Client: The target is a HEAT repeat domain-containing protein from Enterobacteriaceae.

Its sequence is: MLSEIVDRLIALTKEREPSVVIAAALALGEGAPDTSDVVECLMSLTENSEPLIKSAGATALGRLYRRRR

The starting minibinder is: SSEEALREAIKYVKEVVEKLKKGEKVDREAVKRRIREYLEKMNHEDVFEFASEGAEILSDGGASAAQRKLGIDILLLAAERMAVLAKEAREAAS

Predicted complex (target, then binder):
């Protein structure tokens, strides 16, 4: 169940609509486990040309790394 | 209980989705306030599970613009709530 929602959120970060990508990225950062798939997804967003998506990716990575496991 | 709040929140979202499918107008801000009320009763794990409702709406290829806005609202409200819960947990542990 958790892996299914994480996979859905990762897929949503690949959509064209920036607001969907941003919302999915922030949800991943706050709730998802610190797995290689999640980290790679968020890292790729930090390379996005869209400034708001880049910012969401960086914010989400910061949140992911600061959460205790 | 957090589990009760989660079930009620999911039921509420499905009712809103059905209204939107019928073309009924909903008060977006009232819906967001209601969702916040449910989220305040949930623990972190249940808030993340509630985010799956937003993800499900957005993953549905047949979703209308109004339904997609609801899905975005759910994800953002869930993220906000999880951030608050994480901060509270740190403060309680200190």
């Amino acid at each position: 169940m958790l892996s299914e929602i994480v996979d859905r959120l990762i897929a949503l970060t690949k959509e064209r609509e920036p607001s969907v990508v941003i919302a999915a990225a922030l949800a991943l950062g706050e709730g998802a486990p610190d797995t290689s798939d999640v980290v790679e997804c968020l890292m790729s967003l930090t390379e996005n040309s869209e400034p708001l998506i880049k910012s969401a990716g960086a914010t989400a990575l910061g949140r992911l790394y600061r959460r205790r496991r | 209980s957090s589990e009760e709040a989660l079930r009620e929140a999911i039921k509420y979202v499905k009712e809103v989705v059905e209204k939107l499918k019928k073309g009924e107008k909903v008060d977006r801000e009232a819906v967001k306030r209601r969702i916040r009320e449910y989220l305040e009763k949930m623990n972190h794990e249940d808030v993340f599970e509630f985010a799956s409702e937003g993800a499900e709406i957005l993953s549905d290829g047949g979703a209308s613009a109004a339904q997609r806005k609801l899905g975005i609202d759910i994800l953002l409200l869930a993220a906000e709530r999880m951030a608050v819960l994480a901060k509270e947990a740190r403060e309680a542990a200190s």

Consultant: Every structure and binding effect here is computed rather than measured.

Client: Would you expect binder edits F48->V + L58->F + M82->Y to destabilise the complex?

Consultant: Yes, it is likely destabilised. Originally, binder F48 nestles among target L2, I5, V6, L9, G31 and A32, while L58 meets target L12 and V20, and M82 meets target E30 and G31. The variant cannot be placed reliably. Resizing these side chains may spoil the fit, but no single edit can be blamed.

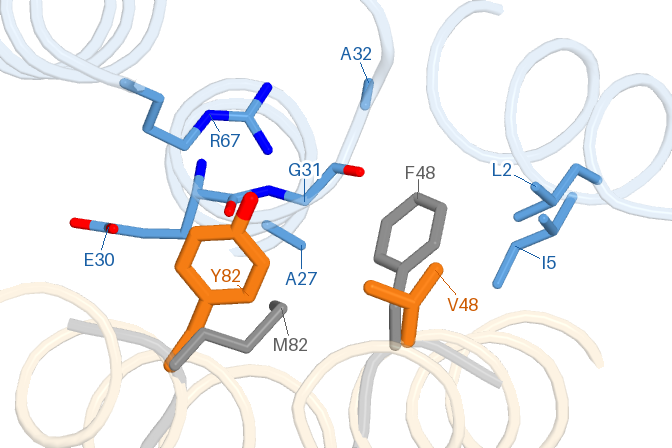
F48->V + M82->Y overlaid on the earlier pose near target L2, I5 and E30, with old side chains gray, new ones orange and target residues blue. Throughout, dashed lines are the polar contacts of just the one model drawn; a bond that most other predictions lack is treated as absent in the text.

Client: How does binding shift, if at all, with A79->R + M82->R?

Consultant: It is predicted to shift downward. On binder helix 4, A79 rests against target L26, and M82 against target E30 and G31. No dependable pose emerges; two long, charged arginines may crowd this patch despite the nearby glutamate.

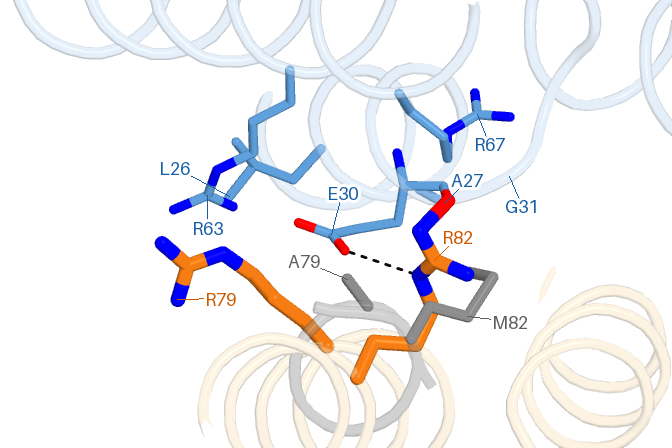
A79->R + M82->R near target L26, E30 and G31.

Client: Characterise the effect of I72->V + A83->S on binding.

Consultant: Favourable: predicted binding improves, and this becomes the working design. The smaller valine keeps isoleucine's contact with target V20. Binder A83 only grazes target E30 and R63, whereas serine hydrogen-bonds to R63. That bond plausibly helps, though this round doesn't separate the edits.

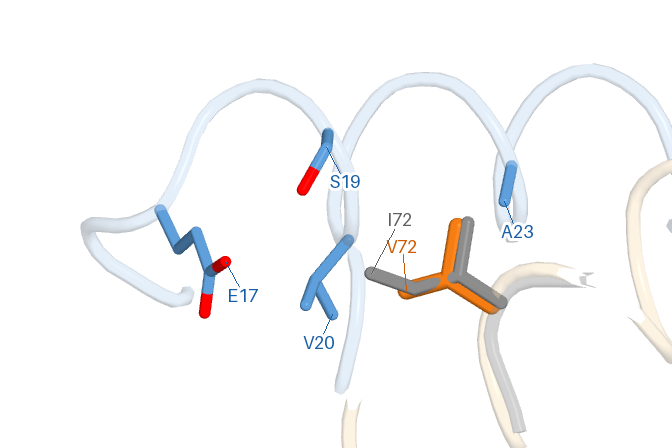
I72->V near target S19, V20 and A23.

Client: Would you expect M82->I to loosen the binder's hold?

Consultant: Yes, the modelled hold loosens greatly, leaving the pose uncertain. Flexible, unbranched methionine lies against target E30 and G31. Isoleucine is also hydrophobic, but it is shorter and branches near the backbone, so it probably cannot follow that surface.

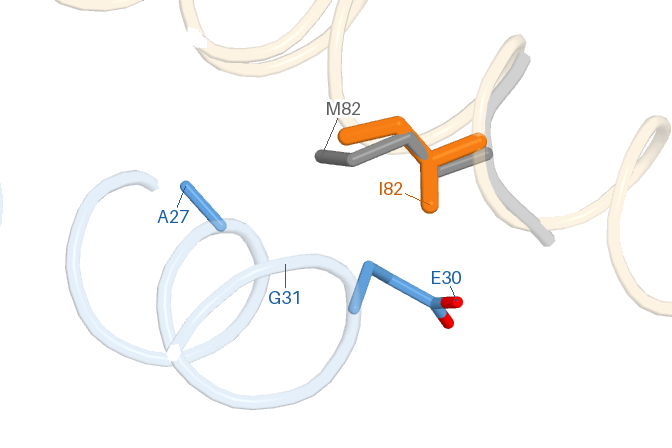
M82->I beside target A27, E30 and G31.

Client: Would R34->K + V72->I destabilise the complex?

Consultant: No, stability likely stays about the same, so the working design stands. Position 34, on binder helix 2, makes no lasting target contact either way. Isoleucine at 72 touches target S19 as well as V20, so either branched side chain seems acceptable there.

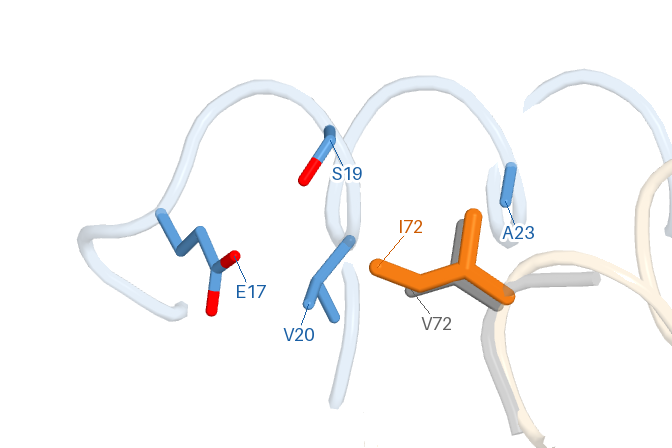
V72->I beside target S19 and V20.

Client: Can you tell me how binding shifts with E56->D + R68->A?

Consultant: Computed binding shifts downward, with no trustworthy placement. In the working design, R68 forms salt bridges with target E15 and E17, while E56 merely brushes target R8. Alanine cannot pair with those charges, a plausible cause, although both edits may contribute.

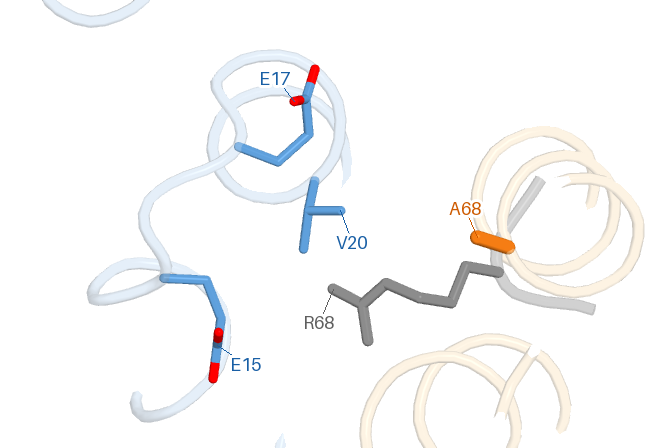
R68->A near target E15, E17 and V20.

Client: What is the effect of F48->S + L58->V?

Consultant: Strongly unfavourable: binding is predicted to suffer badly. Both edits shrink side chains on binder helix 3, where F48 covers the greasy patch around target I5 and L9, and L58 covers target L12 and V20. The new arrangement is unresolved, but serine and valine presumably bury much less of that surface.

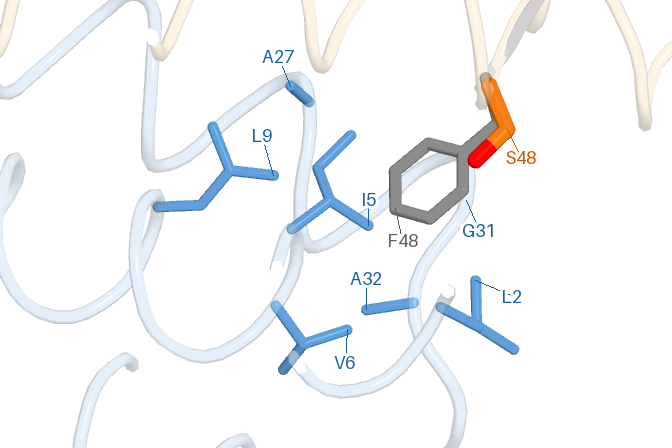
F48->S overlaid on the earlier pose, with target L2, I5, V6 and L9.

Client: Would F48->K loosen the hold?

Consultant: Yes, the predicted hold loosens sharply, and here a single edit is responsible. No convincing pose remains. Lysine replaces a broad aromatic ring with a charged chain, which is probably costly to bury among target L2, I5, V6 and L9.

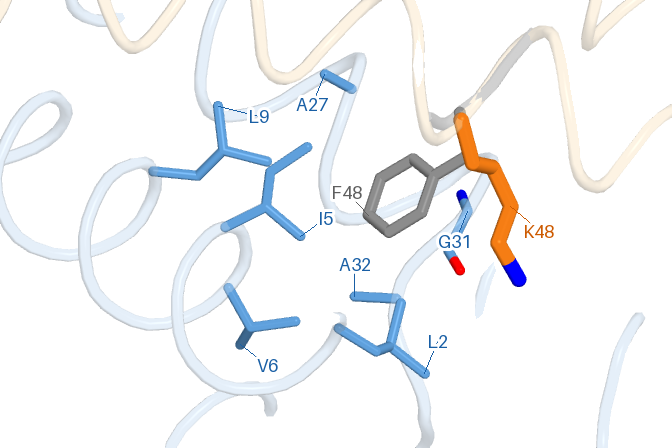
F48->K overlaid on the earlier pose, with target I5, L9, G31 and A32.

Client: Would you expect K69->R + K87->R to destabilise the complex?

Consultant: No, it is likely stabilised by a large margin, and both edits join the working design. These helix 4 positions keep their positive charge, and neither touches the target consistently before or after. The contacts don't explain the gain.

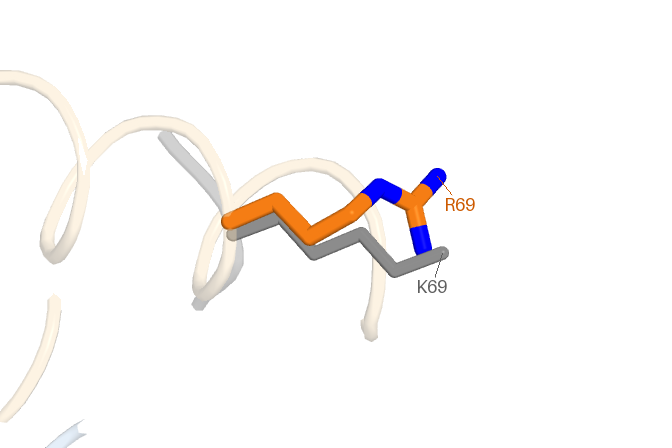
K69->R, with no target residue close enough to draw.

Client: How does binding shift with H44->E + A55->Y?

Consultant: Steeply downward, in the prediction. Binder H44 hydrogen-bonds to the backbone of target E30, and A55 sits just within reach of target R8, L9 and L12. Without a reliable new pose, I can only infer that glutamate might repel E30, or that tyrosine might be too bulky.

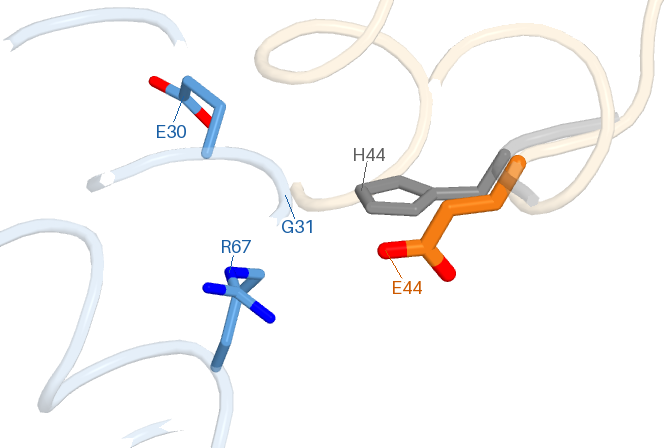
H44->E overlaid on the earlier pose, near target E30, G31 and R67.

Client: Characterise the effect of F48->A + S83->E.

Consultant: Very unfavourable: modelled binding falls a long way, and the binder finds no clear seat. Alanine removes the ring that fills the target's hydrophobic patch, while glutamate replaces the serine bonded to target R63. Losing the ring fits the earlier rounds at 48, but glutamate's share is unknown.

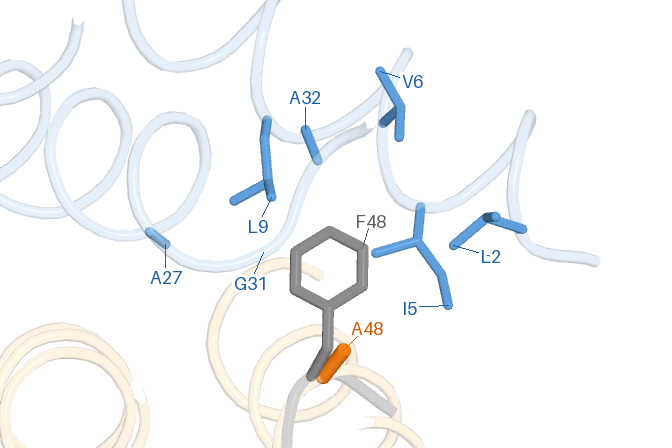
F48->A overlaid on the earlier pose, with target L2, I5, V6 and L9.

Client: Would you expect A79->I to loosen the hold?

Consultant: Yes, it is expected to loosen severely. Binder A79 fits against target L26, and isoleucine yields no credible docking. Together with the arginine round, this suggests a gap too narrow for a large side chain, even a hydrophobic one.

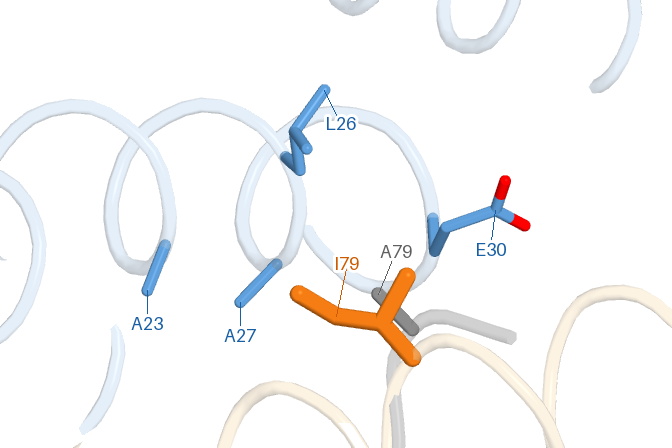
A79->I among target A23, L26, A27 and E30.

Client: Would A86->E destabilise the complex?

Consultant: No, it is likely stabilised, and the working design takes the edit. Alanine here on helix 4 has no persistent target contact, whereas glutamate reaches target R67 and lies against it. Their opposite charges may help, though no salt bridge is predicted.

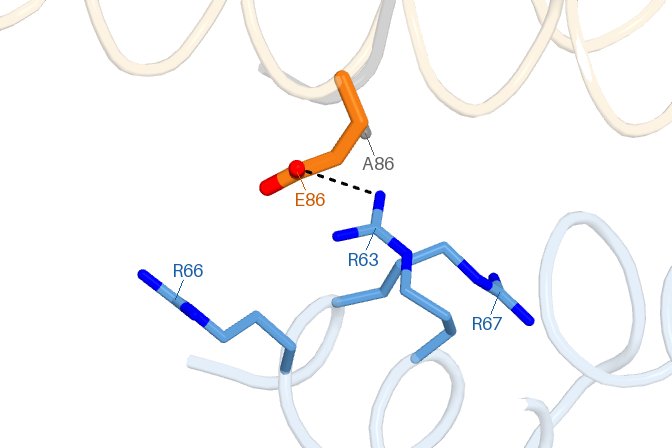
A86->E near target R63, R66 and R67.

Client: How does binding shift, if at all, with S52->G + E56->L + E80->A?

Consultant: Predicted binding shifts upward, and all three carry forward. Glycine gives up most of serine's contact with target I5, but leucine settles against target R8, which E56 only skims. Position 80 stays out of steady contact. Elsewhere, binder A55 gains packing with target L9, and binder L75 with target A24. Leucine may suit arginine's hydrocarbon stem, and glycine may allow a closer approach, but the credit belongs to the set.

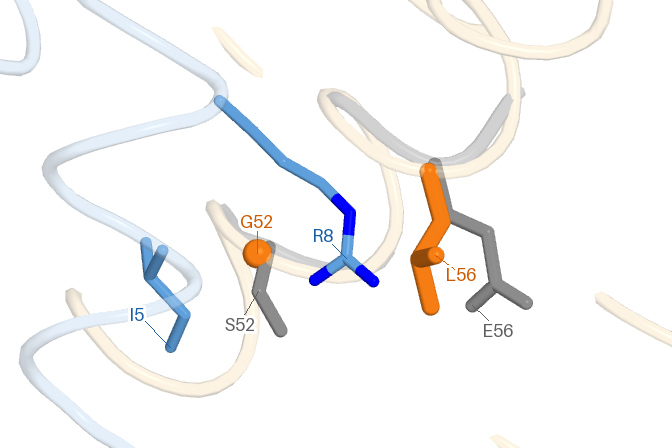
S52->G + E56->L beside target I5 and R8.

Client: How would you characterise G52->N?

Consultant: Neutral: computed binding is essentially unaltered, so glycine stays. Asparagine makes fuller contact with target I5 and hydrogen-bonds to target R8, which binder S59 now touches too. However, binder A55 loses its contact with target L9, so gains and losses may cancel.

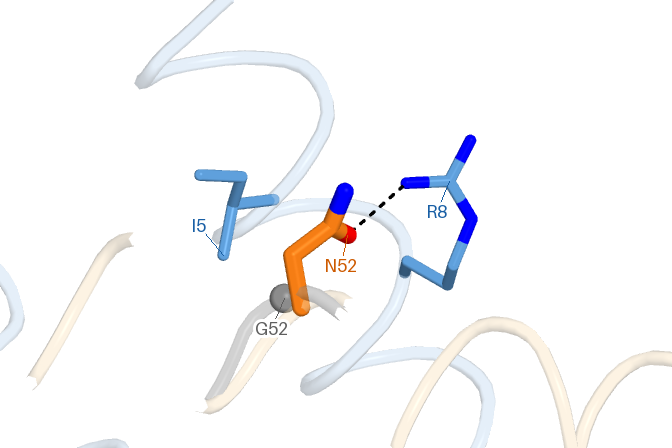
G52->N beside target I5 and R8.

Client: Would H44->S + A55->L + M82->H loosen the hold?

Consultant: Yes, the modelled hold is far looser, with no settled pose. The edits replace the histidine bonded to target E30's backbone, the alanine against target R8 and L9, and the methionine across target E30 and G31. Serine may fall short, leucine may crowd and histidine may fit poorly; this round cannot distinguish them.

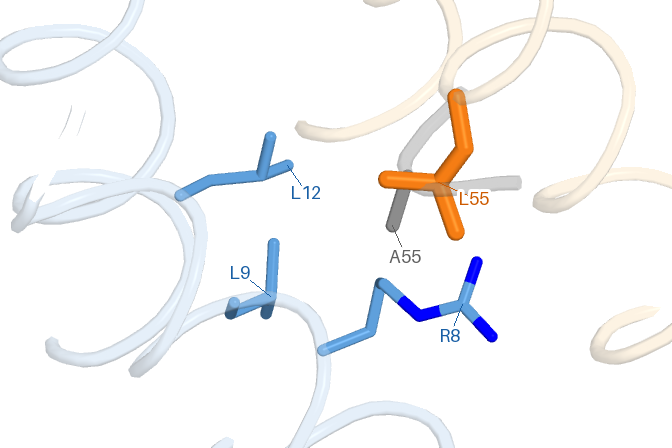
A55->L near target R8, L9 and L12.

Client: Which design comes out best overall?

Consultant: The working design with S52->G + E56->L + K69->R + I72->V + E80->A + A83->S + A86->E + K87->R, which is predicted to bind far better than the start, with a confidently modelled interface.

Its sequence is: SSEEALREAIKYVKEVVEKLKKGEKVDREAVKRRIREYLEKMNHEDVFEFAGEGALILSDGGASAAQRRLGVDILLLAAARMSVLEREAREAAS

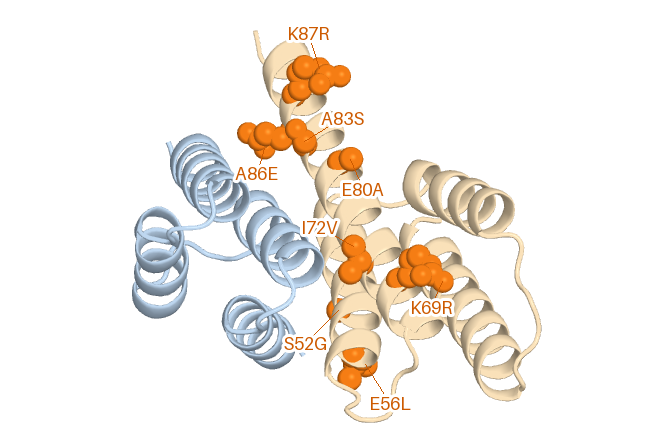
The whole final complex, with the target pale blue, the binder pale orange and side chains that differ from the start as orange spheres.

Client: What does this target want from a binder?

Consultant: The predictions favour a closely fitted hydrophobic face on binder helices 3 and 4. That means aromatic F48 in the patch around target I5 and L9, flexible M82 over target E30 and G31, and small A79 against target L26. Binder leucines 58, 75 and 76, with valine or isoleucine at 72, cover target L9, L12, V20, A23 and A24. Binder A55 and L56 meet target R8, and position 52 accepts glycine or asparagine.

Around that face, they favour matched polar partners: binder H44 for target E30's backbone, positive R68 for target E15 and E17, and negative E86 beside target R67. Binder R90 also bonds to target R66's backbone, despite their like charges. Binder S83 is retained, though its bond to target R63 is not among the final contacts, and arginines at 69 and 87 are favoured together for reasons unclear.

The clearest things to avoid are lysine at 48 and isoleucine at 79 or 82, each of which sharply weakens predicted binding alone. Combinations that shrink F48, replace H44 or R68, or enlarge A55 also fare worse, though individual blame is less certain.